# Mutating a minibinder against a TetR family regulator

The target is a TetR family transcriptional regulator from the Terrabacteria group.

Target sequence: MSNLTLNQVVRESITEALLRLMRNKEFGKIKIKEITDLAGVGRVSFYRNFGSKKEVVIQQLNEITKKWCCIHHDQLHGFKDYLPLLEELKPILVVLKMSNSTNLLYDYLYKSLLPKMDNPRKGYVLEMYAGMFFGIMNHWMRNGFKENQEELRDYLNCFDKYPLEKEIL

Starting binder: SSPAEMAMRLAAKYGGASPEMAEAFYYLYKHVDKLQRMLDSGEASQMDIDLTYEKIEDLLEFIKENIPESADDMDELLELVRATQ

A model of the two together, with the target as the first chain:
């Protein structure tokens, strides 16, 4: 109990420090020394707890997503039932945009979350949903998070009725 | 010799300075070895490769901070790591 609790505090301190640095600095330019200094932990504590700066962010995305999905499990029947998760993710998405590291969202969805879904016969469908969520979140970030959840839902409702030829060609 | 073999030799030479230095050399070896596997496989993204180089550089700097007489050896290992791309 106490070792797990202490490790969790250290991991949370490192995560908070990295996310604070990302508000003011490009992700690639943040040094591990800066993270551990701000977190108030020894240098080797970073390596003991994380494989990389990228892993810190990926684990935070996963923690938010899994906690939210666990709470709402019985209410998740279709794609649009996941849209409120975007509000839970918004604080970290803001930080990803500020640090020029929105590619970490792609890495989370396609290289961390998707491979843990066990059904090769559903591979195309799962990849399609990951692509849809990435596209929605990425556009929302580029758009400055202007749309609220009701507006996003309304835009997505029009997609089913949206002939590609009429709008793109 | 390979960068991983050199990292092991340097761990033997300097790692006994403290338990913290032994741990730092352990992670150094792991990341040097991981970098080699990433380069050999060709499947790792450039970002993941760059992050692995960063970890190696940080650990080498940390060792030099704690064992200043190791600086030439740490610089030599870094040059070997970069030369084996």
């Amino acid at each position: 109990m106490s070792n797990l609790t202490l490790n969790q505090v250290v991991r949370e301190s490192i995560t908070e420090a990295l996310l604070r640095l990302m508000r003011n600095k490009e992700f690639g330019k943040i040094k591990i020394k800066e993270i551990t200094d701000l977190a108030g932990v020894g240098r080797v504590s970073f390596y003991r707890n994380f494989g990389s700066k990228k892993e810190v962010v990926i684990q935070q995305l996963n923690e938010i997503t899994k906690k939210w999905c666990c709470i709402h499990h019985d209410q998740l029947h279709g794609f649009k039932d996941y849209l409120p998760l975007l509000e839970e993710l918004k604080p970290i998405l803001v930080v990803l945009k500020m640090s020029n590291s929105t590619n970490l969202l792609y890495d989370y969805l396609y290289k961390s979350l998707l491979p843990k879904m066990d059904n090769p016969r559903k591979g195309y469908v799962l990849e399609m949903y990951a692509g849809m969520f990435f596209g929605i979140m990425n556009h929302w970030m580029r758009n400055g998070f202007k749309e609220n959840q009701e507006e996003l839902r309304d835009y997505l409702n029009c997609f089913d009725k949206y002939p590609l030829e009429k709008e793109i060609l | 010799s390979s960068p991983a073999e050199m990292a092991m030799r340097l761990a033997a030479k300097y790692g006994g300075a403290s338990p913290e230095m032994a741990e730092a050399f352990y992670y150094l070896y792991k990341h040097v070895d991981k970098l080699q596997r990433m380069l050999d496989s060709g499947e790792a993204s450039q970002m993941d490769i760059d992050l692995t180089y960063e970890k190696i550089e940080d650990l080498l700097e940390f060792i030099k901070e704690n064992i200043p007489e190791s600086a030439d050896d740490m610089d030599e290992l870094l040059e070997l790591v970069r030369a084996t791309q």

All structures and binding effects described here are predicted by computer, not measured in a laboratory.

## Trial 1: L59A and F62L

What happens when two side chains on binder helix 3 shrink?

Prediction: L59A with F62L is expected to reduce affinity. In the starting design, our first reference, binder L59 rests against target Y47 and binder F62 against target R43. The variant cannot be placed reliably on the target. Trimming both may leave too little contact in this sequence context.

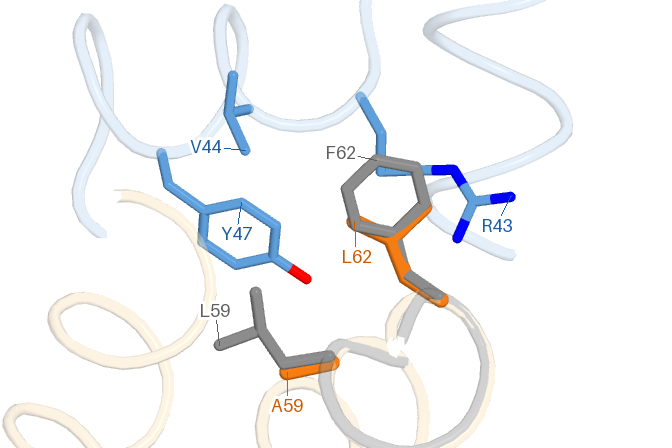
L59A and F62L overlaid on the reference near target R43, V44 and Y47, with old side chains gray, new ones orange and target residues blue. Dashes in these pictures mark polar contacts in a single prediction; the discussion ignores those that don't recur across predictions.

## Trial 2: A24W and H31Q

How does helix 2 fare with a tryptophan and a glutamine?

Prediction: A24W with H31Q is predicted to be very harmful. Binder A24 and H31 only graze target V44 and Y47, respectively, and the variant has no dependable binding position. Tryptophan may be too bulky for alanine's space, though the two effects cannot be separated.

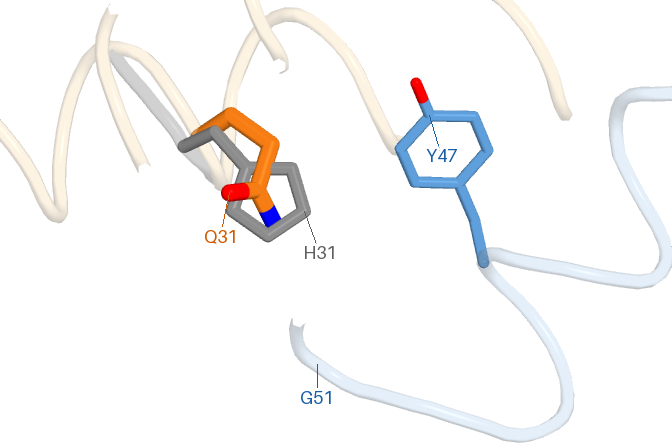
H31Q beside target Y47 and G51.

## Trial 3: E23K and E65K

What does turning two glutamates into lysines do?

Prediction: Affinity is expected to fall sharply with E23K and E65K. Binder E23 touches target V44 and forms a salt bridge with R48, while binder E65 pairs with target R43. No convincing complex emerges, plausibly because positive lysines would now face positive arginines.

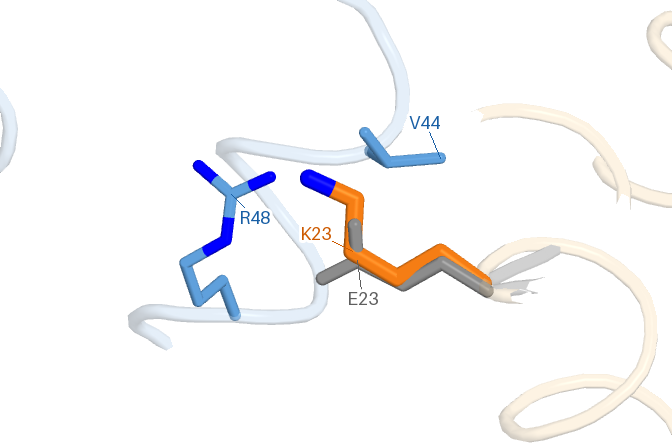
E23K with target V44 and R48.

## Trial 4: E23F, Y27H and F62Y

How does a different set of aromatic rings perform?

Prediction: Together, E23F, Y27H and F62Y are predicted to be very harmful. The original binder residues lie against target V44, Y47 and R43, respectively, but where their replacements sit is uncertain. Phenylalanine cannot keep E23's salt bridge to target R48, which is one possible cost.

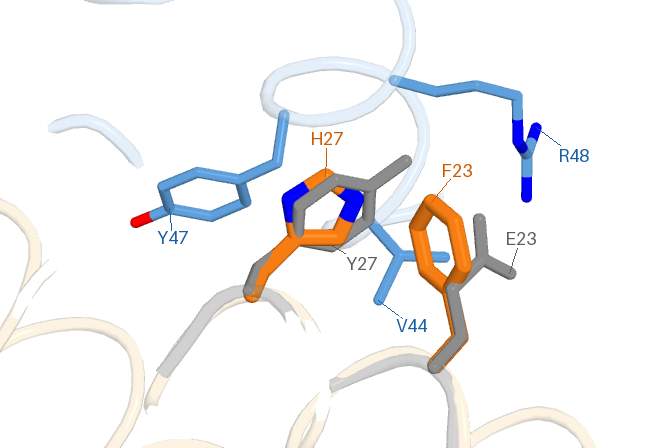
Y27H and E23F near target V44, Y47 and R48.

## Trial 5: E20D and E65I

What if one glutamate shortens and another turns hydrophobic?

Prediction: E20D plus E65I is expected to reduce affinity greatly, leaving no trustworthy arrangement to inspect. Aspartate may fall short of target V44, which binder E20 touches, and isoleucine cannot replace the charge pairing between binder E65 and target R43.

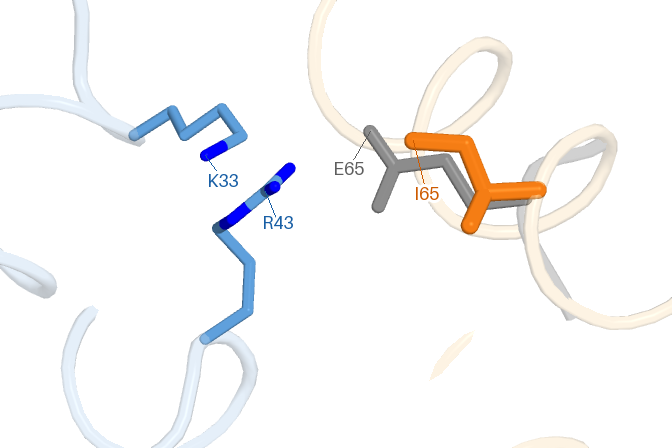
E65I alongside target K33 and R43.

## Trial 6: E20D and E23Q

How do two conservative mutations on helix 2 play out?

Prediction: E20D with E23Q is predicted to be very harmful. Both binder glutamates contact target V44 in the reference, while the variant's placement is unresolved. Glutamine keeps roughly E23's size without its charge, suggesting that the salt bridge to target R48 matters, although E20D could also be responsible.

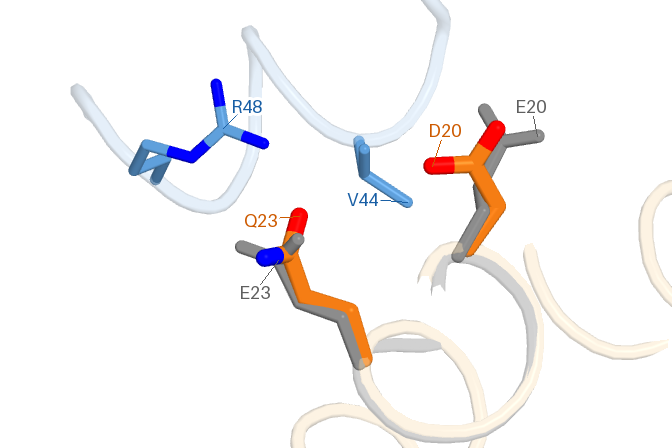
E23Q and E20D next to target V44 and R48.

## Trial 7: L59M and F62S

What do methionine and serine bring to helix 3?

Prediction: A large drop in affinity is expected from L59M with F62S. The original side chains meet target Y47 and R43, and the new contacts cannot be assigned. Small, polar serine probably covers much less of the arginine than phenylalanine does. The starting design remains the reference.

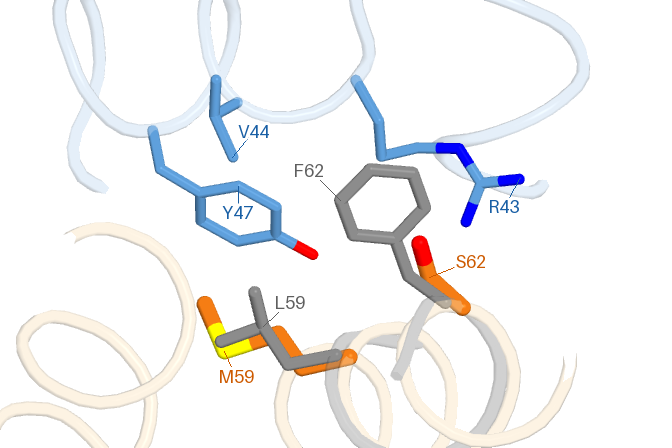
F62S and L59M near target R43, V44 and Y47.

## Trial 8: K55F and F62L

What happens when helix 3 gains a ring at one position and gives one up at another?

Prediction: K55F with F62L is expected to enhance affinity greatly, and the variant becomes the reference. Binder K55 lies against target Y47 and hydrogen-bonds to the backbone of G51. F55 gives up that bond but nestles among target I32, F46, Y47, G51 and S52. Binder L62 keeps the contact with target R43, and binder D58 now also presses against Y47.

The ring plausibly suits this largely hydrophobic patch better than a charged lysine does, although K55F is not tested alone.

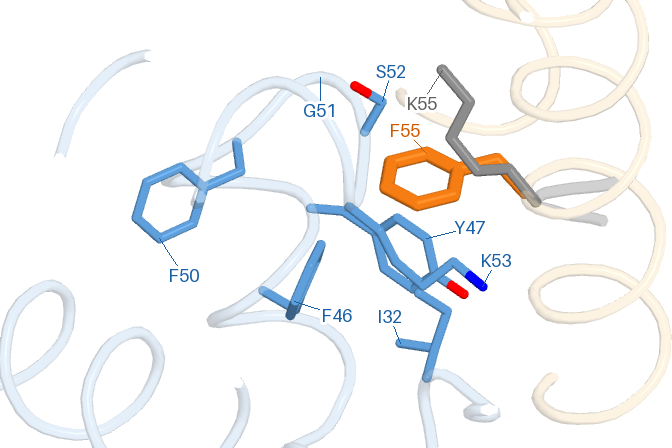
K55F among target I32, F46, Y47, G51 and S52.

## Trial 9: E20Q, H31S and E65L

What follows from neutralizing two acids and replacing a histidine?

Prediction: E20Q, H31S and E65L are predicted to be harmful as a set. The binder docks differently. Its residue 20 leaves target V44 to touch target L6 and hydrogen-bond to that residue's backbone, while its residue 65 trades the R43 salt bridge for contact with target L4. Binder S31 has no lasting partner, where H31 skims target G51. The acids may help hold the original orientation.

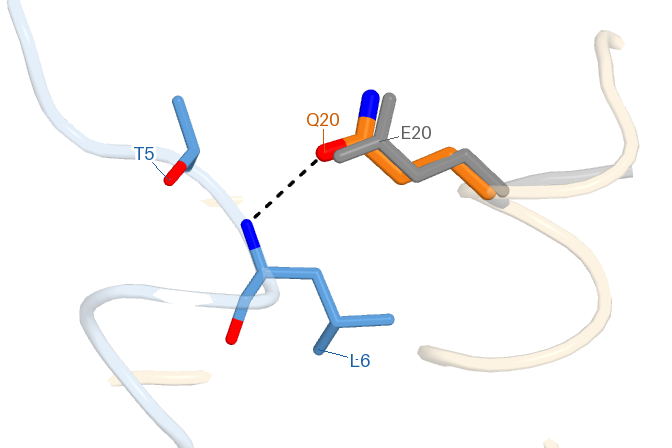
E20Q with target T5 and L6.

## Trial 10: E54R and D58H

How does the middle of helix 3 respond to arginine and histidine?

Prediction: E54R with D58H is expected to reduce affinity severely. In the reference, binder E54 pairs with target K53, while binder D58 pairs with R43, hydrogen-bonds to Y47 and touches I32. The variant sits differently, with R54 bridging to target E16 and H58 meeting target V9 and E12. Losing both negative charges probably spoils the match to the original basic surface.

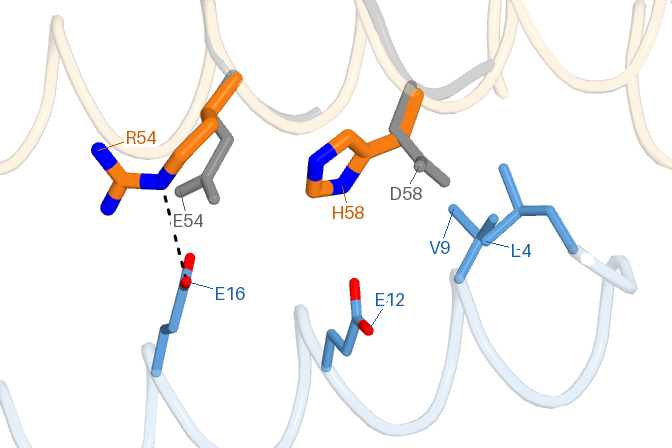
D58H and E54R near target V9, E12 and E16.

## Trial 11: H31Y, S45A and L51I

What comes of mutating helix 2, helix 3 and the loop between them?

Prediction: The combination of H31Y, S45A and L51I is predicted to be harmful. Binder L51 leans on target K53 and K54, whereas I51 only brushes G51 and S52. Binder M47 also loses target F27 and L104, and binder D48 loses its salt bridge to K54. Binder positions 31 and 45 make little or no contact either way, so isoleucine's different branching is a reasonable suspect.

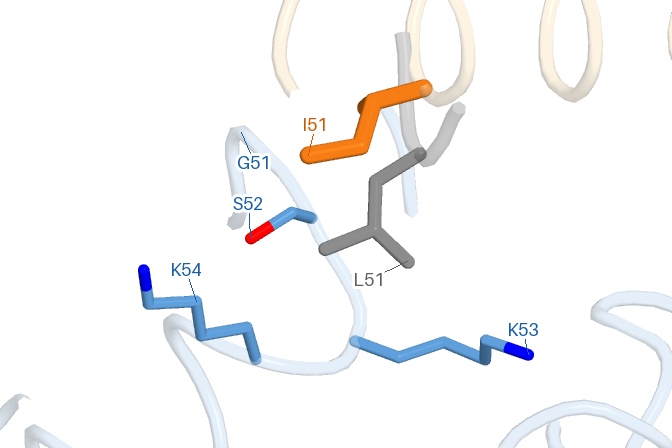
L51I beside target G51, S52, K53 and K54.

## Trial 12: S45D, D58F and L62E

What if an acid moves along helix 3, a ring takes its place and the loop gains a charge?

Prediction: S45D, D58F and L62E are expected to reduce affinity. Binder F58 contacts target I32, R43, F46 and Y47 but lacks aspartate's salt bridge and hydrogen bond. Binder E62 forms its own bridge to R43, and D45 stays unengaged. Although some contacts appear elsewhere, binder E20 and E23 lose target V44, and binder Y27 loses R48. The gains apparently do not cover the losses.

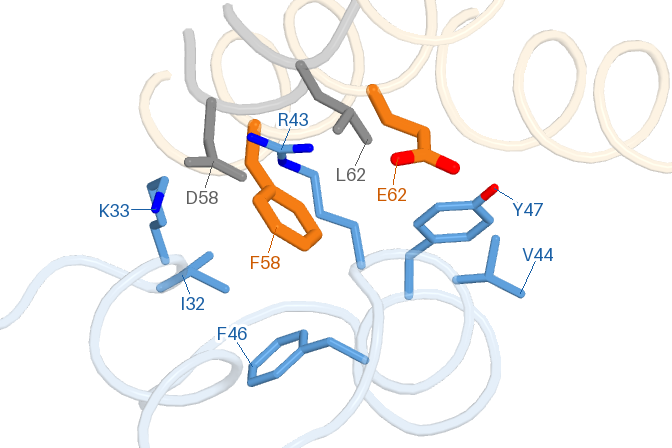
D58F and L62E among target I32, R43, F46 and Y47.

## Trial 13: M6L, M8A and L59M

What is the effect of removing two methionines from helix 1 and adding one to helix 3?

Prediction: M6L, M8A and L59M are predicted to be helpful, and all three enter the reference. Binder M59 touches target Y47 as leucine does, and its backbone now hydrogen-bonds to that tyrosine. Y47 also gains a bond from the backbone of binder D58 and contact with L62, while binder H31 bonds to the backbone of target G51.

This suggests a snugger fit around Y47. The helix 1 positions have no persistent target contact but could contribute indirectly.

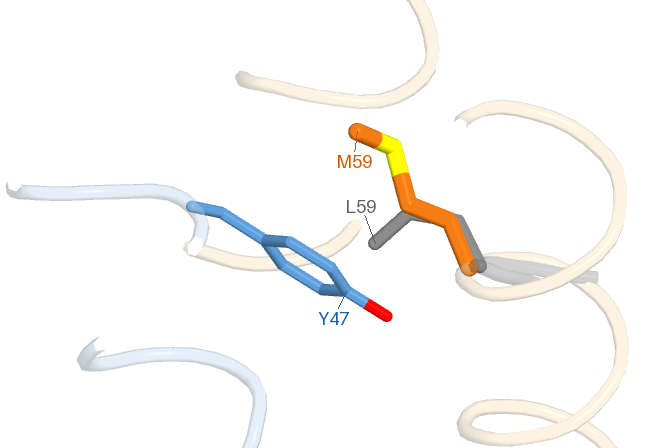
L59M next to target Y47.

## Trial 14: E20A and L62R

How does the binder fare with one acid fewer and one arginine more?

Prediction: E20A with L62R is expected to reduce affinity steeply, and no reliable binding mode is found. Alanine has less reach than binder E20 toward target V44. Binder L62 sits against target R43 and Y47, so an arginine there would probably bring like charges together.

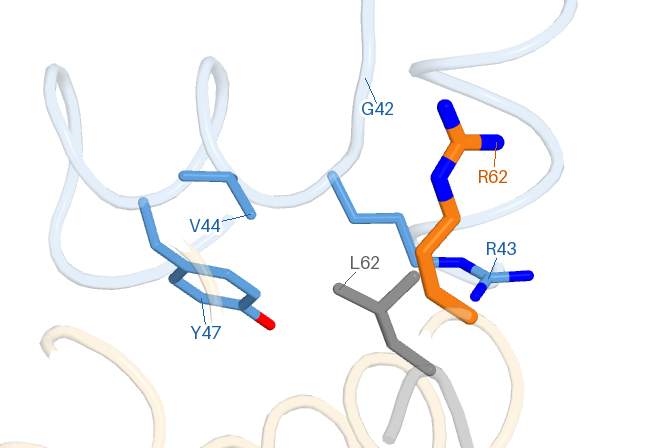
L62R near target R43, V44 and Y47.

## Trial 15: E23F and D48Q

What happens when an acid on helix 2 and another on helix 3 turn neutral?

Prediction: E23F with D48Q is predicted to be very harmful. Binder E23 and D48 form salt bridges to target R48 and K54, respectively. Neither replacement can do so, which may explain why the variant has no well-defined position on the target.

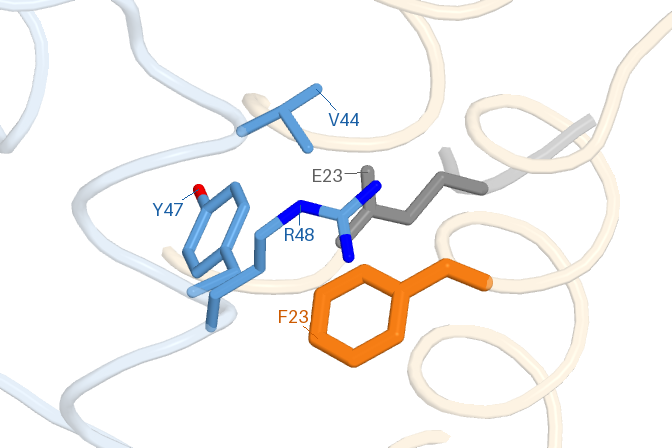
E23F alongside target V44, Y47 and R48.

## Trial 16: E20H, E23K and E54N

What does exchanging three glutamates for other polar residues do?

Prediction: Much weaker binding is expected with E20H, E23K and E54N. These binder glutamates contact target V44, R48 and K53, and the variant's interface is uncertain. It cannot retain the salt bridges to R48 and K53, and its new lysine may repel R48.

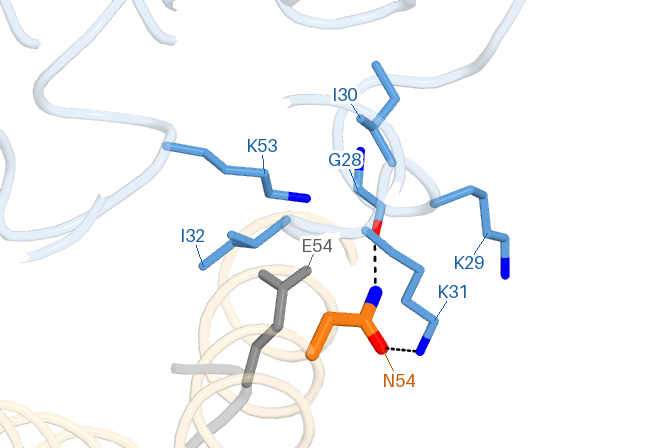
E54N near target K31, I32 and K53.

## Trial 17: P3M and M59A

How do a methionine near the N-terminus and an alanine on helix 3 affect binding?

Prediction: P3M with M59A is expected to enhance affinity, giving a new reference. Binder A59 keeps both the contact and the backbone hydrogen bond with target Y47. Binder L51 gains target S52, while F55 loses I32, F46 and S52. Binder position 3 has no stable target partner before or after.

These contacts do not readily explain the gain. Alanine 59 and leucine 62, the pair predicted to be harmful in trial 1, now coexist, so their effect seems to depend on the surrounding sequence.

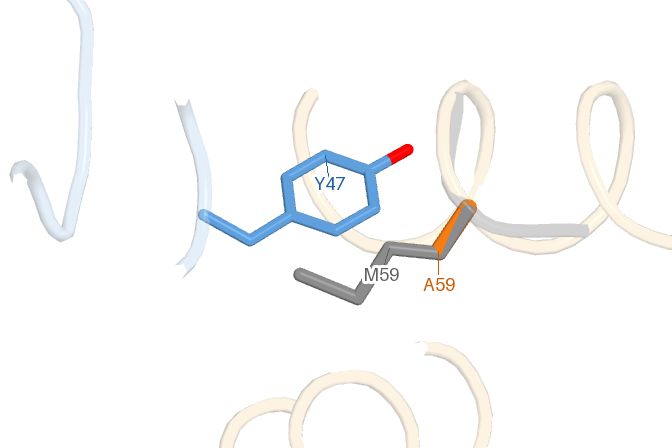
M59A beside target Y47.

## Trial 18: E23Y and D48E

What if one acid becomes aromatic and another lengthens?

Prediction: E23Y with D48E is predicted to be very harmful, so the reference stands. No credible docking emerges. Tyrosine cannot reproduce binder E23's salt bridge to target R48, and binder E48, though still negative, may meet target K54 at a less suitable distance.

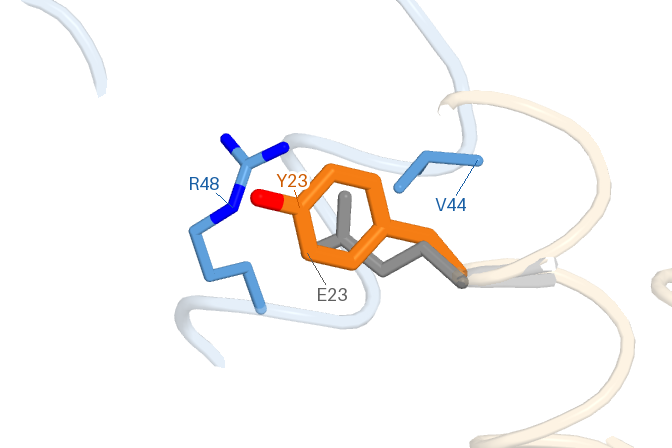
E23Y with target V44 and R48.

## The final design

The best design comes from trial 17. It carries P3M, M6L, M8A, K55F, L59A and F62L, and is predicted to bind far better than the starting design, with a confidently modelled interface.

Final sequence: SSMAELAARLAAKYGGASPEMAEAFYYLYKHVDKLQRMLDSGEASQMDIDLTYEFIEDALELIKENIPESADDMDELLELVRATQ

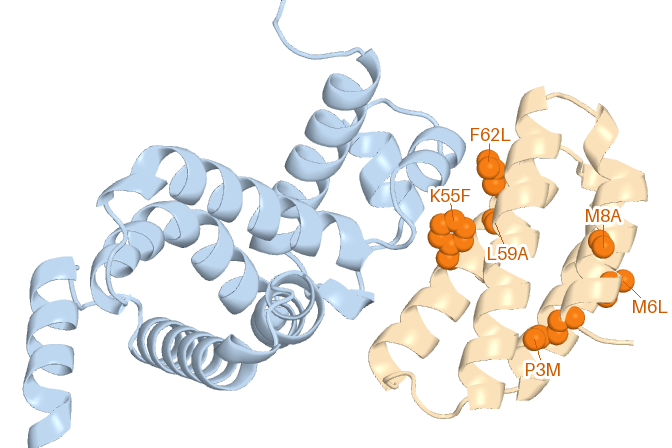
The whole final complex, with the target pale blue, the binder pale orange and side chains that differ from the start as orange spheres.

## What this target wants from a binder

The predictions favor a hydrophobic center around target Y47, formed by binder Y27, F55, A59 and L62. The largest gain comes with phenylalanine at 55 and leucine at 62 together. In that setting, position 59 bonds through its backbone and accepts methionine or alanine. Nearby, binder H31 bonds to the backbone of target G51, L51 lies along target S52 to K54, and M47 covers target F27 and L104.

Around this center, the predictions favor acids facing the target's basic residues: binder E23 with R48, D48 with K54, E54 with K53, and D58 and E65 with R43. Binder E20, against target V44, also appears worth keeping.

They disfavor neutralizing or reversing those charges, isoleucine at 51, and serine or a charged residue at 62. Every variant that replaces E23 is expected to lose much affinity. Because mutations always come in groups, these lessons about single positions remain inferences.